The starting design is a nanobody directed at an S-adenosylmethionine-dependent methyltransferase domain-containing protein from Alphaproteobacteria.

Starting design: QVQLVESGGGLVQPGGSLRLSCAASRSLSEFYEGGWYRQAPGKERESVASHFGEYIVAYADSVKGRFTISRDNAKNTVYLQMNSLKPEDTAVYYCTTTLEETRETSWGQGTQVTVSS

Target: MKEKKFDIVICDPPAFAPSKQALGSGLRAYEKLAKMSVELVEEGGVLVLCSCSHAASLSKFREACIKGVSHGGRRSSIIFTGFAGPDHPVHPMLSENGYLKSLFFSL

Backbone model:
């Protein structure tokens, strides 16, 4: 049977790394989420991975997501880095409860 | 083994909105996937939108920005909010779920959506 795949997959999890103490486990959670999510993306499609974790810097979040996509067996390019998903931009005043970031992968 | 009851279809003008509901007989936490397919006359069924657990949503390119899938875990219900409807969206919409444990997929009976002047 053919596996169901989508042109656009968006992952908007809760804060996996709410503190420095949770950073390691949080990054592994982002990696696992990325690995599982790439299976859902059609060839040439887009995967959007979001984070609102204060303790996970953009560079650490990006590293975890790249590892996950690679472990999922897909080649990818990051085509956009932003503070919100494409349909719900985040106002800077609304981000004071968390640091919002997103990565758009072209697969 | 999973019963799915869709509602919310109907006749609407272009540019209008509808919200489809799909009530499941089991807790949504038991599903690997829940979502919506549609089938227009003379066409193959196509996936429209799905959720995978609580954090992952997926859309076909043809509906991006116009349709939003959501869920209410307390009511075991999956929703499809359809905005900016076009005549091309005219179809029977089916709710589907896939059980986590068995990977078996269940289908509802379908609900008609007609976008016409």
């Amino acid at each position: 049977m053919k596996e169901k795949k989508f042109d656009i997959v968006i992952c908007d999890p809760p804060a996996f790394a709410p503190s420095k103490q949770a950073l390691g486990s949080g990054l592994r959670a982002y990696e696992k989420l990325a690995k599982m999510s790439v299976e859902l993306v059609e060839e040439g499609g887009v995967l959007v991975l979001c984070s609102c974790s204060h303790a996970a810097s953009l560079s650490k979040f990006r590293e975890a997501c790249i590892k996950g996509v690679s472990h999922g067996g897909r080649r990818s390019s990051i085509i956009f880095t932003g503070f919100a998903g494409p349909d719900h931009p985040v106002h800077p005043m609304l981000s004071e409860n968390g640091y919002l970031k997103s990565l758009f992968f072209s697969l | 083994q999973v019963q799915l009851v869709e509602s919310g279809g109907g006749l609407v003008q272009p540019g209008g909105s509808l919200r489809l509901s799909c009530a499941a007989s089991r807790s949504l936490s038991e599903f690997y996937e829940g979502g919506w397919y549609r089938q227009a006359p003379g066409k193959e069924r196509e996936s429209v939108a799905s959720h995978f657990g609580e954090y992952i949503v997926a859309y076909a390119d043809s509906v991006k920005g116009r349709f939003t899938i959501s869920r209410d875990n307390a009511k075991n219900t999956v929703y499809l909010q359809m905005n900016s409807l076009k005549p091309e969206d005219t179809a029977v919409y089916y709710c589907t779920t896939t059980l986590e444990e068995t990977r078996e997929t269940s289908w509802g009976q379908g609900t008609q959506v007609t976008v016409s002047s």

Residues are numbered sequentially along each chain, not by an antibody convention. Every structure and outcome here is a computer prediction, not a measurement.

The binder lays CDR2 alongside the target strand running from D7 to C11. Binder Y55, V57 and Y59 make backbone hydrogen bonds with target D12, I10 and I8, respectively, like a neighboring strand in a sheet. Binder S50, F52 and A58 gather around target F6, and I56 meets target C11 and L33. From CDR1, E33 forms a salt bridge with target K4.

Each mutant is compared with the working design, the best so far.

## Mutant 1

With Y32S+S50K+F52S, predicted binding gets worse. Binder Y32 only grazes target L40, but S50 lies against target F6, and F52 against both. The mutant has no reliable pose, so its contacts are unknown. Removing a ring and adding a charge plausibly disfavors this hydrophobic patch. The starting design stays.

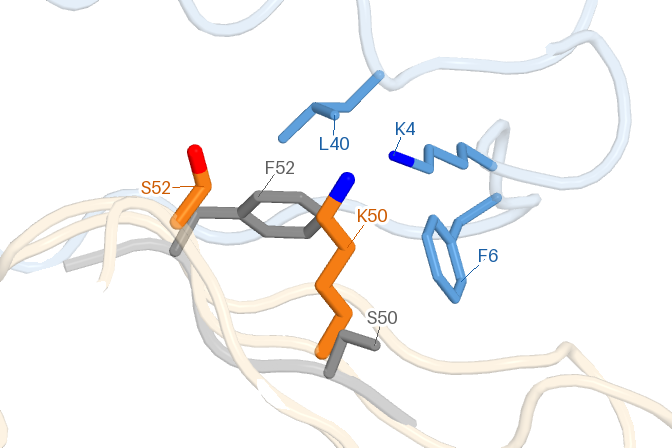
S50K and F52S near target K4, F6 and L40, with old side chains gray, new ones orange and target residues blue. Only one of the repeated predictions is pictured each time, with dashes for its possible hydrogen bonds; some don't hold up in repeat predictions, and the text doesn't count them.

## Mutant 2

The Y32L+Y55N+I56F mutant's affinity is estimated to be far lower than the working design's. Binder Y55 normally covers target P13, P14 and F16, while I56 fits against C11 and L33. No dependable pose emerges. Asparagine offers prolines less surface than a ring does, and phenylalanine may crowd position 56.

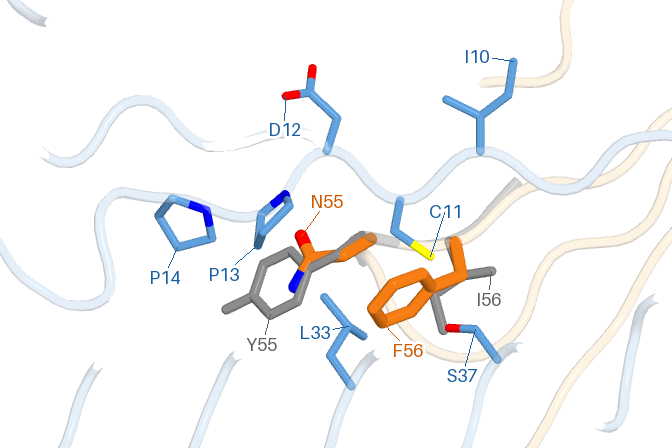
I56F and Y55N laid onto the earlier pose, near target C11, P13, P14 and L33.

## Mutant 3

Introducing Y59F+E100R+T102S increases predicted affinity. Binder Y59 pairs with the backbone of target I8 and rests on I10. F59 gives up that packing but makes backbone hydrogen bonds with both D7 and I8, perhaps settling the strand pairing. The CDR3 positions have no persistent target contact before or after, though their contribution cannot be excluded. This becomes the working design.

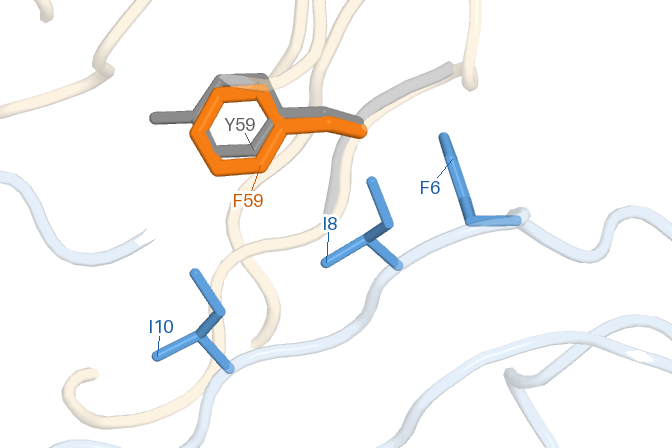
Y59F beside target F6, I8 and I10.

## Mutant 4

G34I+E54T+V57T raises predicted binding over the working design. Binder positions 34 and 54 stay out of steady contact. T57 keeps valine's branched shape and backbone bond to target I10, but loses its packing there. Elsewhere, binder Y37 trades a hydrogen bond to target K4 for contact with F6, and binder S47 bonds to the target K5 backbone. The gain may come from this resettling of the framework. All three edits carry forward.

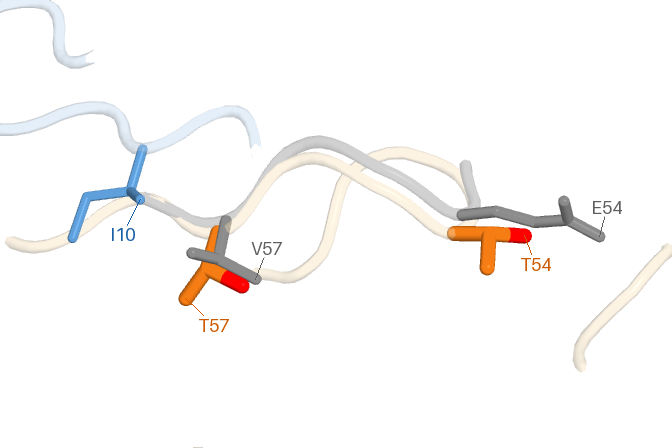
V57T and E54T, with target I10.

## Mutant 5

Carrying F52I+F59Y+R103G+E104T, the binder is expected to be much weaker than the working design, and its placement is uncertain. Position 59 returns to a tyrosine that previously supported docking, and positions 103 and 104 have no steady contacts to lose. Suspicion falls on F52I: isoleucine is hydrophobic, but may not span target F6 and L40 as the ring does.

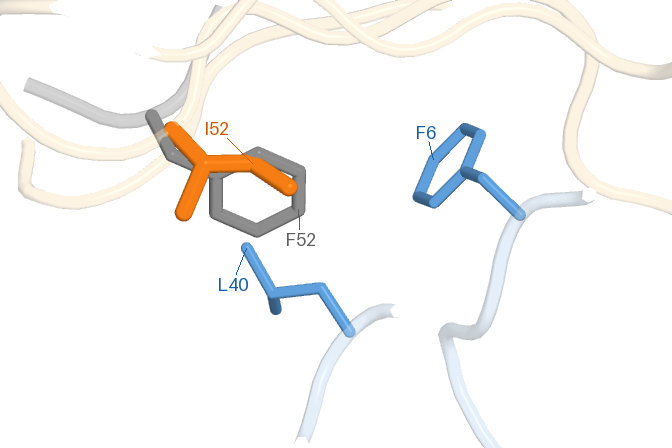
F52I laid onto the earlier pose, between target F6 and L40.

## Mutant 6

When it comes to S50L+T57V+A58M+F59M, modelled binding gets much worse, with no trustworthy pose. Valine has already served at binder position 57. Binder S50 and A58, however, are small residues against target F6, with A58 also touching V9, so enlarging them could push the paired strands apart. F59M also removes a ring from the stretch bonded to target D7 and I8.

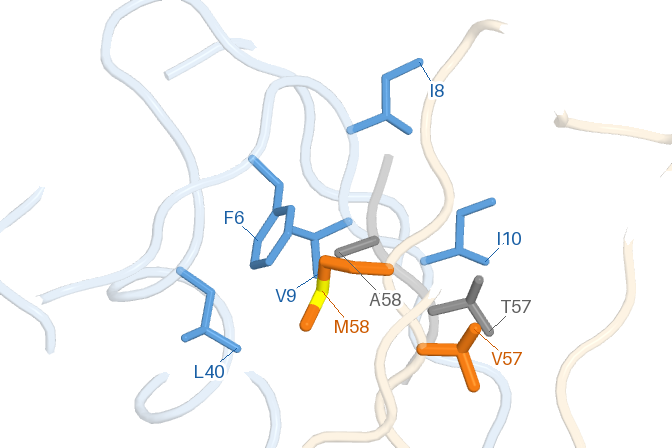
A58M and T57V near target F6, V9 and I10.

## Mutant 7

Affinity for Y32W+S50L+T57M+T96Q is estimated to be far below the working design's. Leucine again adds bulk beside target F6, methionine replaces a strand-favoring branched residue opposite target I10, and glutamine lengthens binder T96, which hydrogen-bonds to target K4. Without a credible pose, these possible causes and the larger ring at 32 cannot be separated.

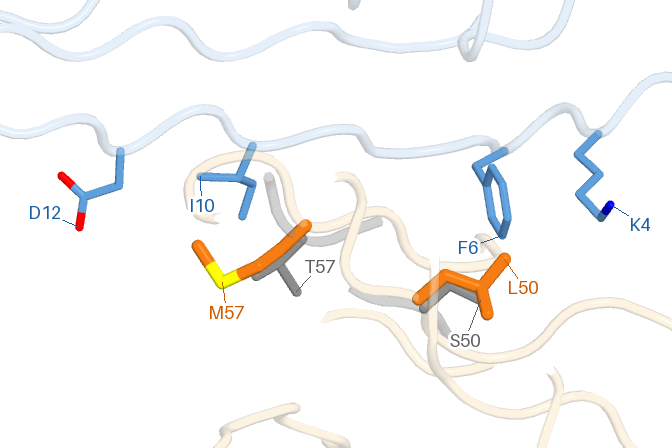
T57M and S50L near target K4, F6, I10 and D12.

## Mutant 8

Introducing F31M+E33D+E104T+T105V improves predicted affinity. Binder D33 keeps the packing and salt bridge with target K4 using a shorter, less flexible acid. Position 105 still just brushes K4, and 31 and 104 remain without steady contact. Binder S47 loses its bond to target K5, so the contacts do not explain the gain. The working design takes all four edits.

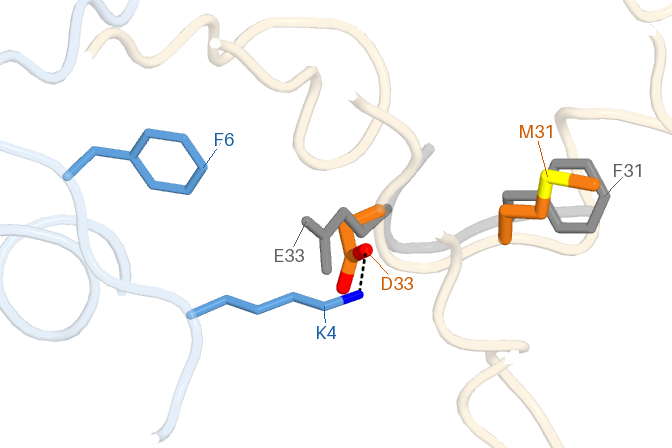
E33D and F31M, with target K4 and F6.

## Mutant 9

Y55L+I56T+F59A sends predicted binding far below the working design, leaving no convincing pose. Binder Y55 loses the flat ring that covers target D12 through P14 and F16, I56 becomes smaller and more polar against target C11 and L33, and F59 shrinks to a methyl group. The backbone could in principle still pair, which suggests that pairing needs side-chain support.

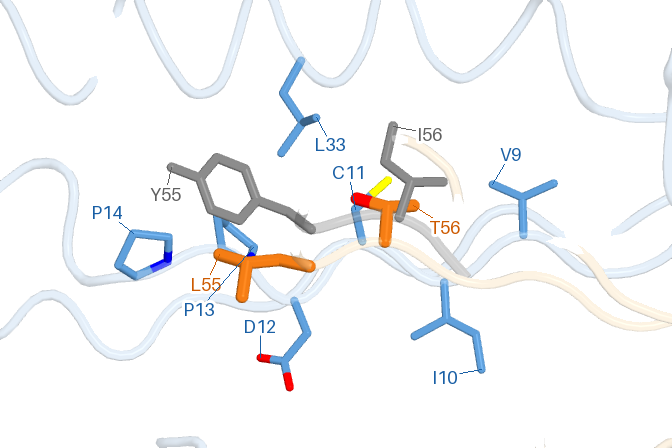
Y55L and I56T laid onto the earlier pose, near target C11, P13, P14 and L33.

## Mutant 10

Carrying F52Y+A58D+T98I, the binder is predicted to be much weaker, and it finds no settled position. Binder F52 gains a hydroxyl near target F6 and L40, and A58 gains a charge against F6 and V9. Burying polar groups without partners is costly. Isoleucine also cannot make binder T98's side-chain hydrogen bond to target K4.

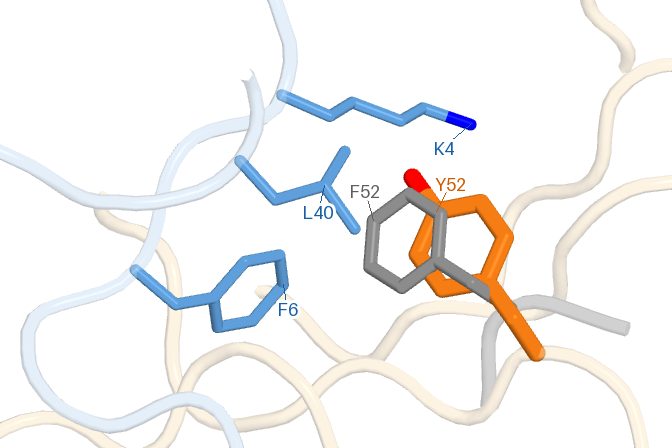
F52Y laid onto the earlier pose, near target K4, F6 and L40.

## Mutant 11

With D33E+F52N+F59W+V105L, computed binding gets much worse, and the pose is unresolved. Glutamate at binder position 33 has already bridged to target K4, and V105 hardly reaches it. Likelier causes are the polar asparagine replacing F52 against target F6 and L40, or the bulky tryptophan beside target I8.

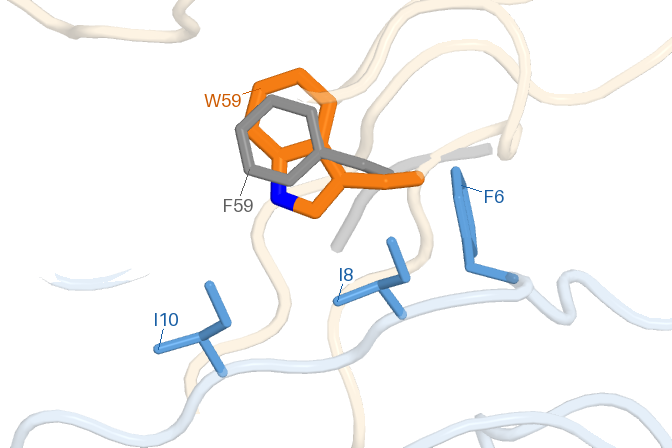
F59W laid onto the earlier pose, beside target F6, I8 and I10.

## Mutant 12

The S50N+Y55F+T57I mutant's estimated affinity is close to the working design's. Binder N50 still touches target F6. F55 keeps the backbone bond to target D12 and the proline contacts, exchanging F16 for L33. I57 keeps its backbone bond and adds packing on target I10. These conservative edits preserve the strand pairing, but none is carried forward.

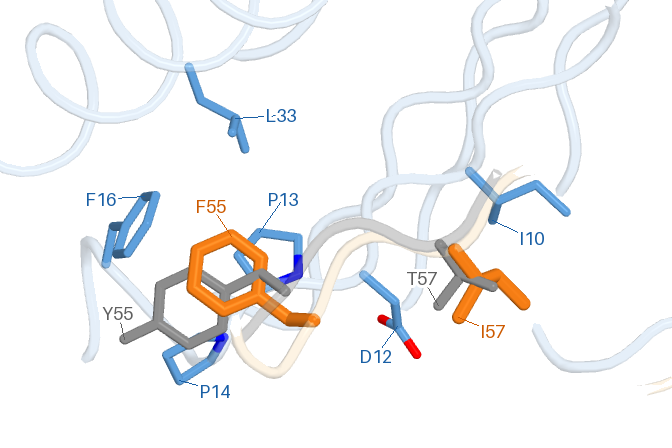
Y55F and T57I near target I10, D12, P13, P14, F16 and L33.

## Mutant 13

Introducing D33N+F52W+Y55H+T98P greatly decreases predicted affinity. Here the binder docks differently. Binder N33 and P98 no longer hold target K4. W52 leaves target F6 and L40 for C11, P13 and L33, while H55 abandons the D12 backbone to touch M36 and hydrogen-bond with E39. The new contacts apparently fail to replace the original arrangement.

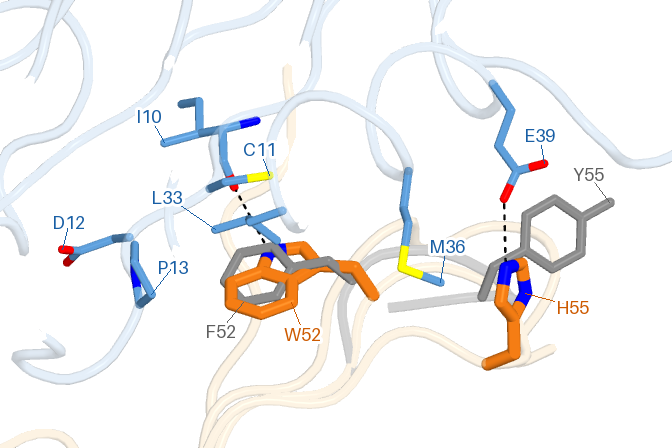
Y55H and F52W, with the old binder laid onto the new pose, near target C11, P13, L33, M36 and E39.

## Mutant 14

S50N+T57A+F59N puts modelled binding far below the working design, with no reliable docking. N50 is tolerated in mutant 12, which points toward the other edits. Binder T57 pairs with target I10, and F59 with D7 and I8. Alanine and asparagine favor strands less than the residues they replace, so they may loosen that pairing.

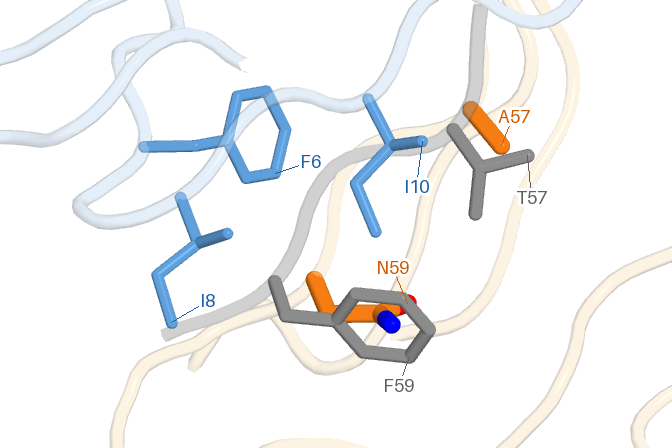
F59N and T57A along target F6, I8 and I10.

## Mutant 15

Carrying Y32W+Y55F+T97V, the binder is expected to bind about as well as the working design. Binder W32 rests on target M36, where tyrosine only skimmed L40. F55 retains tyrosine's contacts and adds target L33, again suggesting that the hydroxyl is dispensable. Position 97 remains at the fringe of target K4. Extra contacts bring no clear gain, and the working design stays.

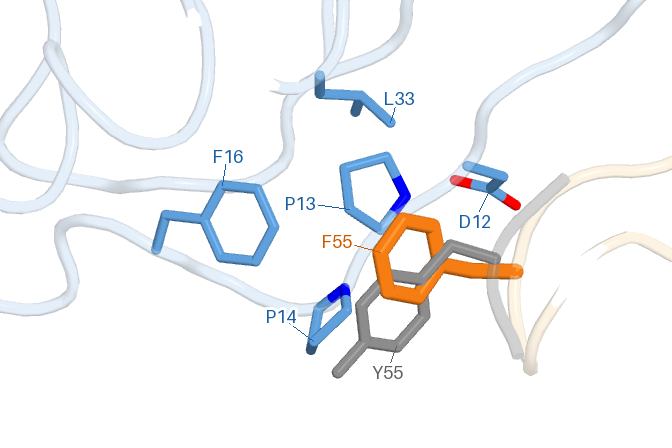
Y55F against target D12, P13, P14, F16 and L33.

## Mutant 16

As for D33I+I56G+A58T, predicted binding gets much worse, and no pose is dependable. Binder position 33 loses the charge that pairs with target K4. Glycine removes the side chain against target C11 and L33 and makes the strand more flexible, while threonine may crowd target F6 and V9.

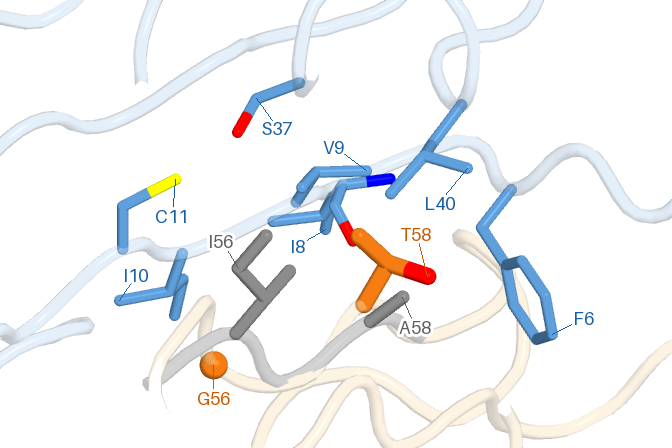
I56G and A58T laid onto the earlier pose, near target F6, V9, C11 and L40.

## Mutant 17

The D33T+Y55N+A58N mutant's affinity is estimated to be far lower than the working design's, again without a clear pose. Threonine cannot form the salt bridge to target K4, N55 lacks a ring to cover target P13 and P14, and N58 brings an amide to hydrophobic F6 and V9. Any of these could contribute.

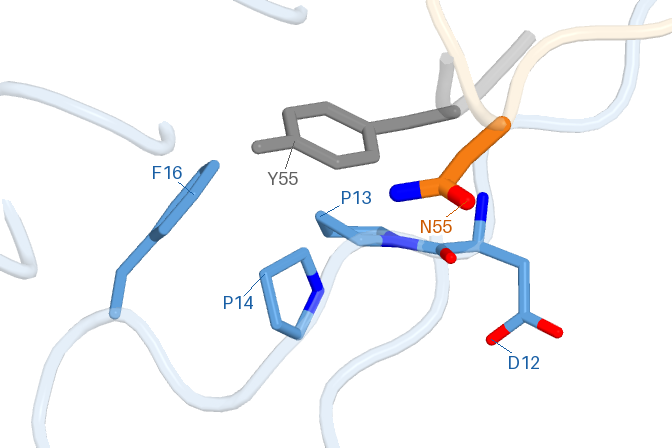
Y55N laid onto the earlier pose, near target D12, P13, P14 and F16.

## The final design

The best design is mutant 8, which accumulates F31M+E33D+G34I+E54T+V57T+Y59F+E100R+T102S+E104T+T105V. Its predicted binding is far better than the starting design's, and its interface is modelled with confidence.

Final design: QVQLVESGGGLVQPGGSLRLSCAASRSLSEMYDIGWYRQAPGKERESVASHFGTYITAFADSVKGRFTISRDNAKNTVYLQMNSLKPEDTAVYYCTTTLRESRTVSWGQGTQVTVSS

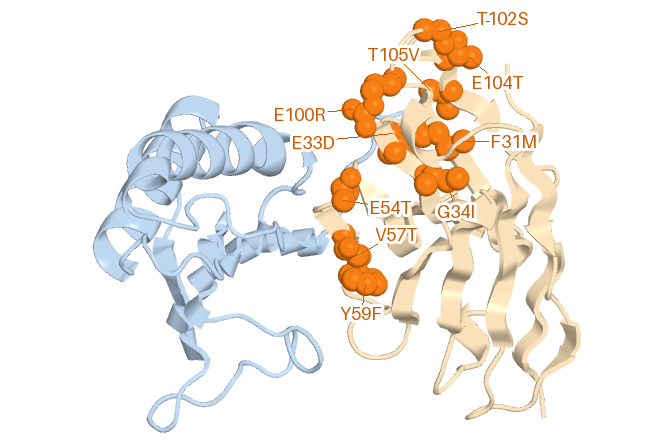
The final complex, with the target pale blue, the binder pale orange and side chains that differ from the start as orange spheres.

## What this target wants

The predictions favor a CDR2 strand, binder positions 55 to 59, paired with the target backbone between D7 and D12. Because edits always come in groups, the preferences at individual positions are inferences.

Along this strand, favor tyrosine or phenylalanine at 55 over the target prolines, isoleucine at 56 against C11 and L33, and a beta-branched threonine, valine or isoleucine at 57. Keep alanine at 58 against target F6 and V9. At 59, phenylalanine features in the better designs, and tyrosine also supports the pose.

Around target F6, the predictions favor phenylalanine at binder position 52 and a small polar residue at 50. Target K4 is best served by an acid at binder position 33, with hydrogen bonds from T96 and T98. Binder framework residues Y37, S47, D61, K64 and W107 complete the interface.

Avoid replacing binder F52, I56 or A58, adding long side chains at 50, removing the ring at 59, or neutralizing 33: every mutant that does so has lower predicted binding. The gains come with conservative edits at the interface and freer changes outside it.